# Reading a minibinder interface on an immunity protein 30 domain

The surface this minibinder covers is largely helical, mixing acidic side chains with aromatic and aliphatic ones. It belongs to an immunity protein 30 domain-containing protein from Leptolyngbyaceae.

Target sequence, possibly one domain of the protein: MSSDSLIDLLEANRLMRSTDEVACFEQTLEQLAQYPDAADLPRLHLIFDDACEHPEVMFSLVHFLESFDVQQQVEAFVQVMPKMVNRAAEWTAILHSRMMNDEIARSVFEERSRFVKIPTAISIK

Starting binder, 81 residues: MREEARREAIRRLLRLIYDILRPRRPPRDPRAELERYWDMQPRVVRRYLPGMSEEEIEELVEFAIDYFLENYLEEYERALR

The predicted pose of the binder on its target:
Amino acid sequence: MSSDSLIDLLEANRLMRSTDEVACFEQTLEQLAQYPDAADLPRLHLIFDDACEHPEVMFSLVHFLESFDVQQQVEAFVQVMPKMVNRAAEWTAILHSRMMNDEIARSVFEERSRFVKIPTAISIK
Amino acid sequence: MREEARREAIRRLLRLIYDILRPRRPPRDPRAELERYWDMQPRVVRRYLPGMSEEEIEELVEFAIDYFLENYLEEYERALR
Repeated sequence: MSSDSLIDLLEANRLMRSTDEVACFEQTLEQLAQYPDAADLPRLHLIFDDACEHPEVMFSLVHFLESFDVQQQVEAFVQVMPKMVNRAAEWTAILHSRMMNDEIARSVFEERSRFVKIPTAISIK
Repeated sequence: MREEARREAIRRLLRLIYDILRPRRPPRDPRAELERYWDMQPRVVRRYLPGMSEEEIEELVEFAIDYFLENYLEEYERALR
């Protein structure tokens, strides 16, 4: 199954309103983790949704993103964070806070966000 | 029924606490890290028990944090090495 098809499955099941959606989300993440592809990072960030009913399961996506090279994951976050806040402002704040708590990731974020407007939802800390 | 829902919420909170404390870099003060997280994002936890008051949510989260630190902290710290 292509990574685009797997990411479509994450999207379809992101709200986790049933045990079937939870299982599908977890299994799909496991499959993506077998062949991680940094080109997927922008789309993966856009899967977060504050309406998700199982944040403890959604946190697996946070850890998957953080397993990528720090420059690639932070570049993707900076690229898509203005779009992420449309439905995932709380998750965007979590990712940002975790980056600011890591000296290397913080440095990359500050360099890569120099010319990007940071959404108000995450700039008040 | 209420007790069953409460046990499930605690189980989910304990998993979430473990996930929060698994950072890019291990926190020096796990309690402070957990407290900072709840200050930033209390609304995510409300999904576990719709209809809980703010006070009930705070009590449940505090219980889960205390329980985790008392019972799992040593295993957590060992796993971080």

All structures and binding outcomes here are predictions, with no measured affinities behind them. Each step changes the template, meaning the best binder so far.

## The first two helices

Step 1. What does R12N + R15N + D19V do?

Prediction: The trio is predicted to impair binding. In the template, binder Arg12 and Arg15 form salt bridges with target Glu56 and Glu26 respectively, while binder Asp19 rests against target Phe59 and His63. Short, neutral asparagines cannot make those bridges, a plausible cost, though the variant has no reliably modelled position.

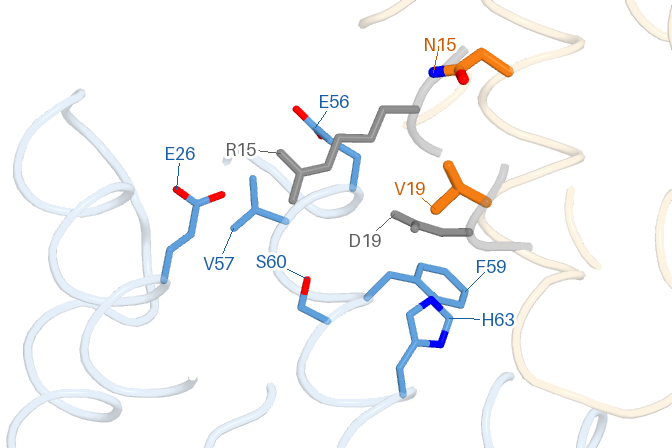
D19V and R15N near target Glu26, Glu56, Phe59 and His63, with old side chains gray, new ones orange and target residues blue. Here and below, any dashes link polar atoms that lie close in one sampled model; only those that persist from model to model count as bonds in the text.

Step 2. How does D19V + E33Y + R43H fare?

Prediction: Impaired binding is expected. Binder Arg43 pairs with target Glu90, whereas binder Glu33 only grazes target Asn101. Histidine probably gives up the pairing, but the variant's placement is uncertain and no single change can be blamed.

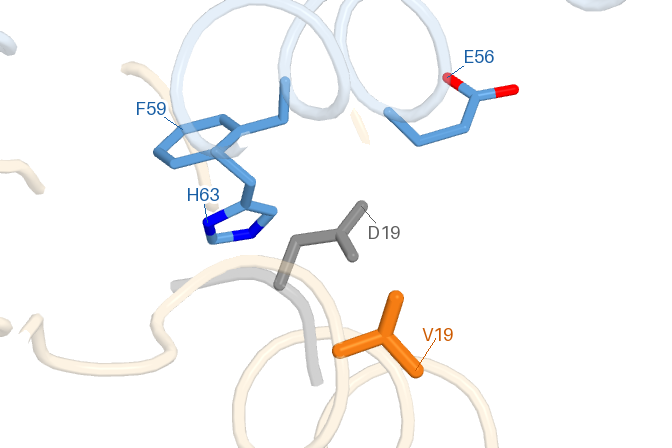
D19V beside target Glu56, Phe59 and H63's imidazole ring.

Step 3. What follows from R15K?

Prediction: Binding is predicted to stay about level. Lysine keeps the hydrogen bond to the backbone of target Glu56 but loses the bridge to target Glu26. New contacts elsewhere, including binder Met40 against target Pro55 and Trp91, may compensate. The template retains Arg15.

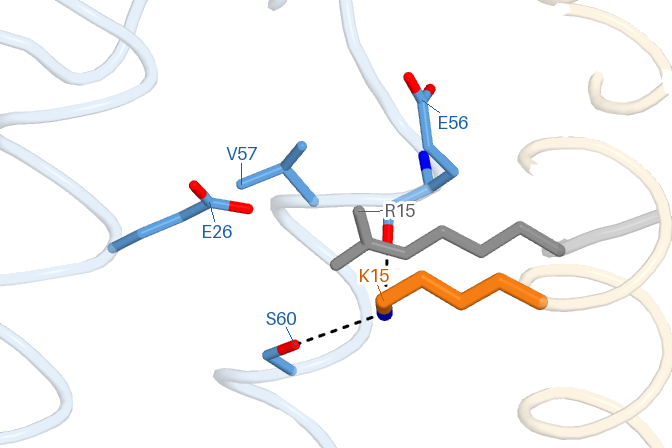
R15K with target Glu26, Glu56, Val57 and Ser60.

## The loop and the helix leading into it

Step 4. What is the effect of R22P?

Prediction: It is predicted to impair binding. Binder Arg22 lies against target His63, and its backbone hydrogen-bonds to target Arg98. Proline may bend the loop away from this arrangement, although no dependable complex emerges to show it.

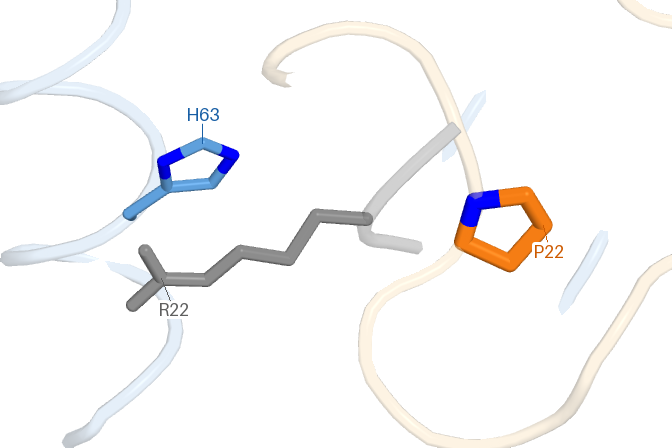
R22P, overlaid on the template's pose, near target His63.

Step 5. What happens with P23G?

Prediction: This change is predicted to improve binding greatly. Neither proline nor glycine here does more than brush the target, but the neighbors adjust. Binder Arg22 gains a hydrogen bond to target His63, and binder Arg24 trades its salt bridge with target Glu66 for hydrogen bonds to the target backbone at Glu66 and Phe68. Glycine's flexibility probably lets the loop settle. P23G joins the template.

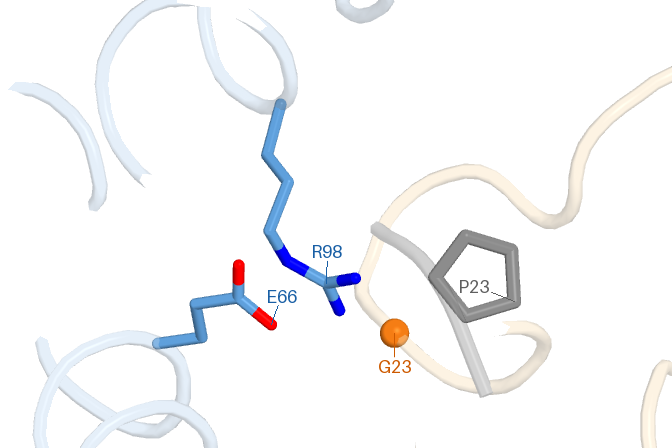
P23G near target Glu66 and Arg98.

Step 6. How does L16E + I20M compare?

Prediction: The pair is expected to impair binding severely. Binder Leu16 and Ile20 both contact the ring of target Phe59, and the leucine also meets target Glu56. Glutamate would put a negative charge beside both a nonpolar ring and another acid. That explanation is tentative, since two residues change and the variant cannot be placed reliably.

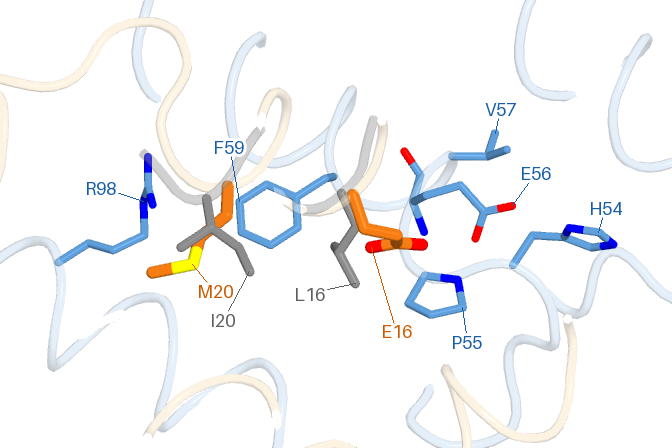
L16E + I20M, overlaid on the template's pose, near target Pro55, Glu56, Phe59 and Arg98.

Step 7. What does R22P do with binder Gly23 next door?

Prediction: Binding is predicted to be greatly impaired. Proline cannot supply the side-chain hydrogen bond that binder Arg22 now gives target His63, and the complex is again uncertain. The adjacent glycine apparently does not offset it.

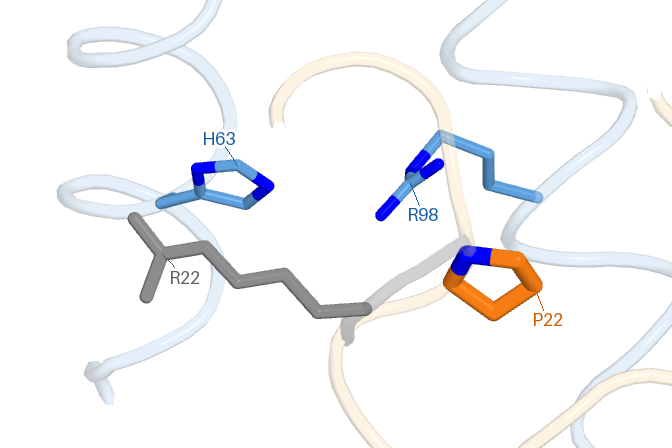
R22P, overlaid on the template's pose, with target His63 and Arg98.

## Around target Pro55 and Glu56

Step 8. What comes of Y48V + A79R?

Prediction: Together they are predicted to improve binding. Binder Tyr48 only skims target His54 and Glu56 in this template, whereas the compact, nonpolar valine sits against target Pro55. Binder Arg12 also gains hydrogen bonds to target His54 and the backbone of target Glu53. Binder position 79 makes no lasting contact before or after, but neither change is tested alone. Both carry forward.

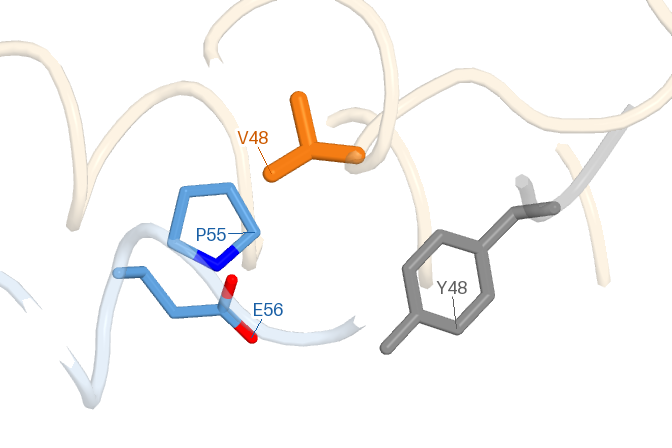
Y48V near target Pro55 and Glu56, with the old binder overlaid on the new pose.

Step 9. Where does L16R lead?

Prediction: It is modelled to impair binding sharply. Arginine forms a salt bridge with target Glu56, but leucine's packing against target Phe59 disappears. The binder shifts, and its Arg12 loses both hydrogen bonds gained in step 8. A new charge pair seems a poor exchange for the nonpolar fit.

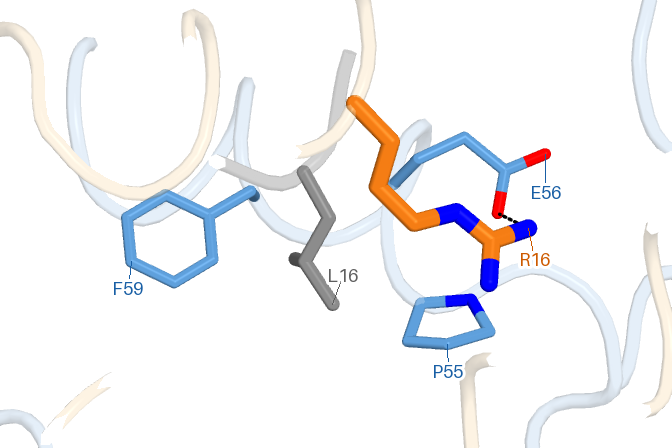
L16R with target Pro55, Glu56 and Phe59.

Step 10. What about D19S + V44D?

Prediction: Strongly impaired binding is predicted. Binder Ser19 hydrogen-bonds to target His63 but no longer packs against target Phe59. Binder Val44 lies by target Asp50, Glu90 and Trp91, whereas its replacement pairs with target Arg98 in a shifted pose. Repulsion from the original acidic neighbors may drive the move.

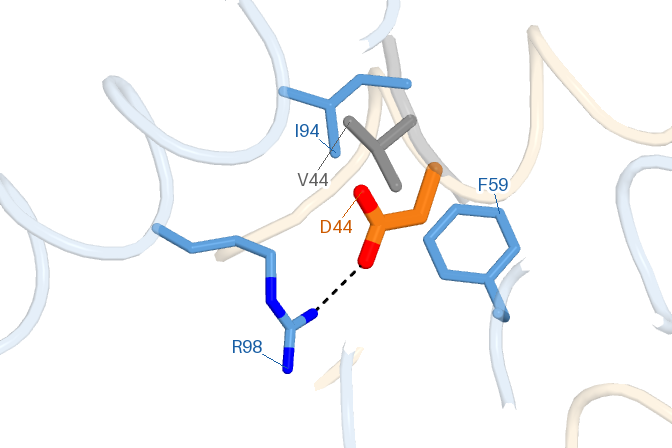
V44D near target Phe59, Ile94 and Arg98, with the old binder overlaid on the new pose.

Step 11. How does R12K turn out?

Prediction: The swap is predicted to impair binding. Binder Arg12 bridges to target Glu56 while hydrogen-bonding to target His54 and the backbone of target Glu53. Lysine hardly engages this patch, suggesting that arginine's broad, hydrogen-bonding tip matters beyond its charge.

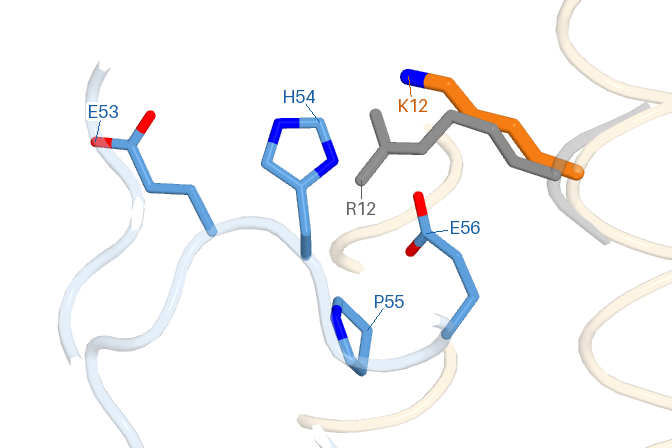
R12K beside target Glu53, His54, Pro55 and Glu56.

Step 12. What results from L16K + E33P + R36K?

Prediction: The set is expected to impair binding greatly. Binder Lys16 replaces packing against target Phe59 with a hydrogen bond to the backbone of target Glu56, binder Lys36 loses arginine's bond to target Ser97, and the pose moves. This echoes step 9, though proline may also distort the binder's second helix.

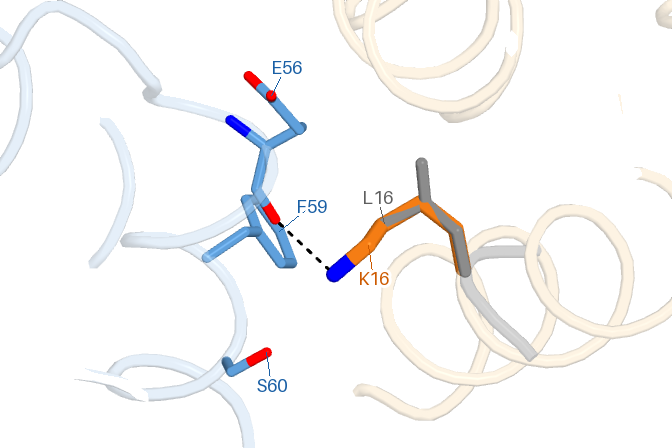
L16K near target Glu56, Phe59 and Ser60, with the old binder overlaid on the new pose.

## Over target Phe59 and His63

Step 13. What does D19Y bring?

Prediction: Predicted binding is essentially unchanged. Tyrosine keeps aspartate's packing against target Phe59 and His63, and the backbone hydrogen bond to the latter, while adding contact with target Glu56. Side-chain identity may matter little here. The template stays as it is.

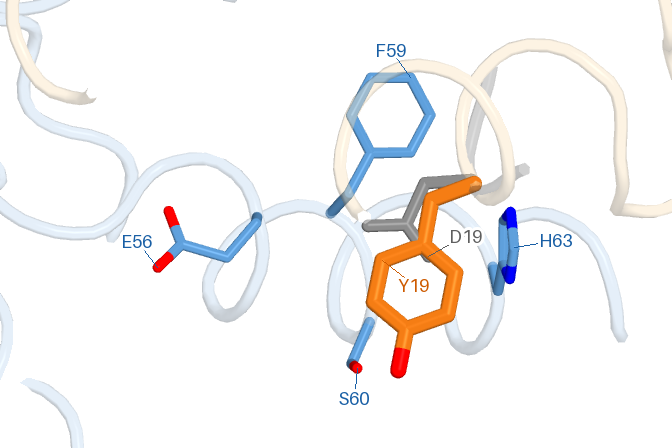
D19Y with target Glu56, Phe59, Ser60 and His63.

Step 14. How does L16W + D19V perform?

Prediction: These changes are predicted to impair binding. Binder Val19 preserves aspartate's contacts. Tryptophan keeps target Phe59 and reaches target Pro55, Trp91 and Ile94, yet binder Arg15 loses its links to target Glu26 and Glu56. The larger ring may unseat the first helix.

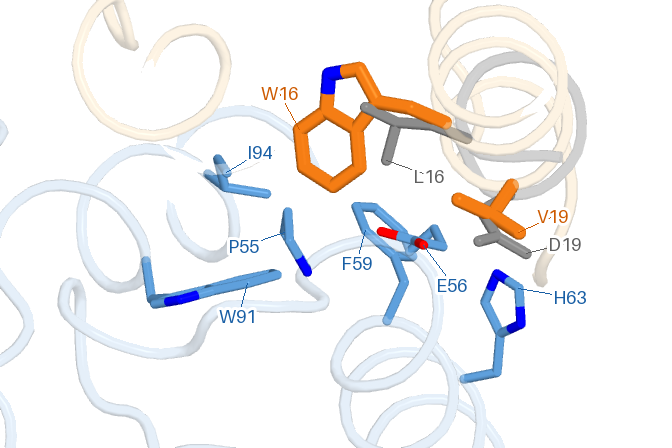
L16W + D19V among target Pro55, Phe59, His63, Trp91 and Ile94.

## The loop and its flanking helices

Step 15. What is the outcome of R25S?

Prediction: Improved binding is predicted. Binder Arg25 has only glancing contact with target Asn101 and Asp102, while serine nestles against that aspartate and hydrogen-bonds to it. A short hydroxyl side chain seems to suit the spacing better than a long cation. R25S enters the template.

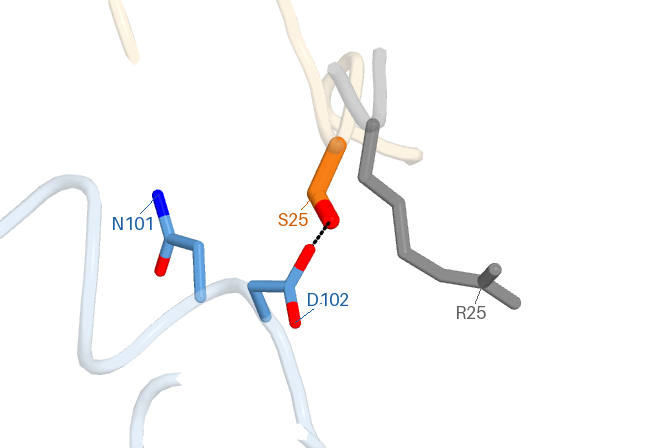
R25S beside target Asn101 and Asp102.

Step 16. What does R22P + R36P yield?

Prediction: It is predicted to impair binding heavily. The changes remove the binder arginines that contact target His63 and Ser97. With no trustworthy complex to inspect, backbone strain in the loop or second helix remains an inference.

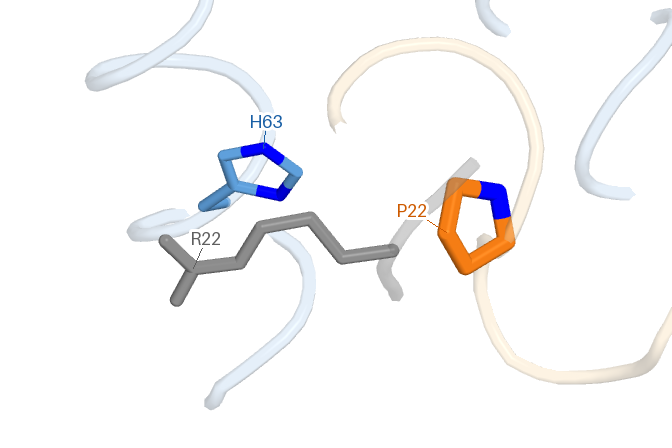
R22P near target His63.

Step 17. And R22E + V44P?

Prediction: Binding is expected to be severely impaired. Glutamate reverses the charge next to target His63, and proline may disrupt the binder helix where it meets target Glu90 and Trp91. The variant's placement is too uncertain to confirm either idea.

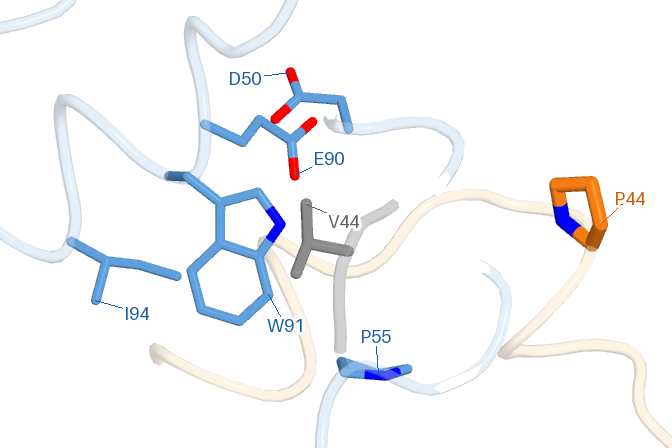
V44P, overlaid on the template's pose, near target Asp50, Pro55, Glu90 and Trp91.

Step 18. How does D19G + Q41M + A64V fare?

Prediction: The combination is predicted to improve binding. Binder Gly19 keeps only its backbone bond to target His63, binder Met41 gives up glutamine's contacts with target Glu90 and Ile94, and binder position 64 stays off the interface. Meanwhile binder Leu16 and Met40 gain packing against target Pro55, and binder Arg15 hydrogen-bonds to target Ser60. The helices may seat better, but the contacts do not reveal which change is responsible. All three are kept.

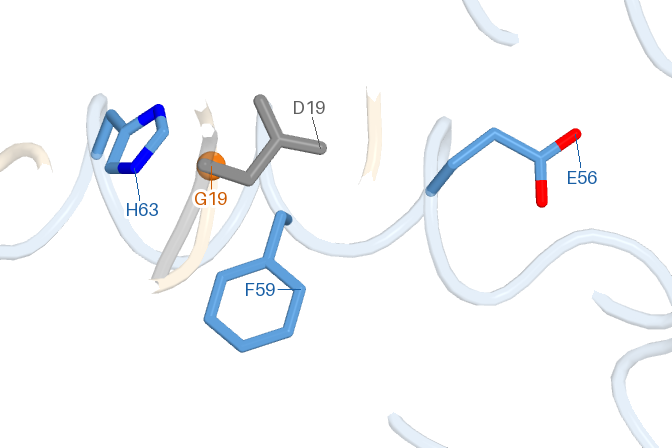
D19G with target Glu56, Phe59 and His63.

## The whole interface

The best design carries D19G + P23G + R25S + Q41M + Y48V + A64V + A79R, a set predicted to improve binding greatly over the start.

Final binder: MREEARREAIRRLLRLIYGILRGRSPPRDPRAELERYWDMMPRVVRRVLPGMSEEEIEELVEFVIDYFLENYLEEYERRLR

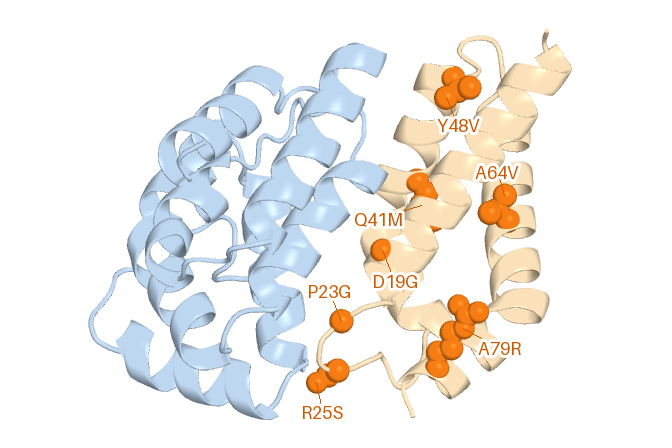
The final complex, with the target pale blue, the binder pale orange and side chains that differ from the start as orange spheres.

The predictions favor medium-sized nonpolar side chains, binder Leu16 and Ile20, over target Phe59. Nearby they favor arginine at binder position 12 for target Glu53, His54 and Glu56, while binder position 15 accepts arginine or lysine. Binder position 19 holds target His63 through its backbone and needs no side chain.

In the binder loop, the favored pattern is Arg22, a flexible Gly23, Arg24 reaching the target backbone, and a small, polar Ser25 facing target Asp102. Along the second helix, nonpolar binder Met40, Val44 and Val48 cover target Pro55, and binder Arg43 and Arg47 pair with target Glu90 and Glu53 respectively.

The predictions disfavor charge at binder position 16, lysine at 12 and proline at 22. On evidence from combined changes only, they also disfavor tryptophan at 16, aspartate at 44 and prolines in the second helix.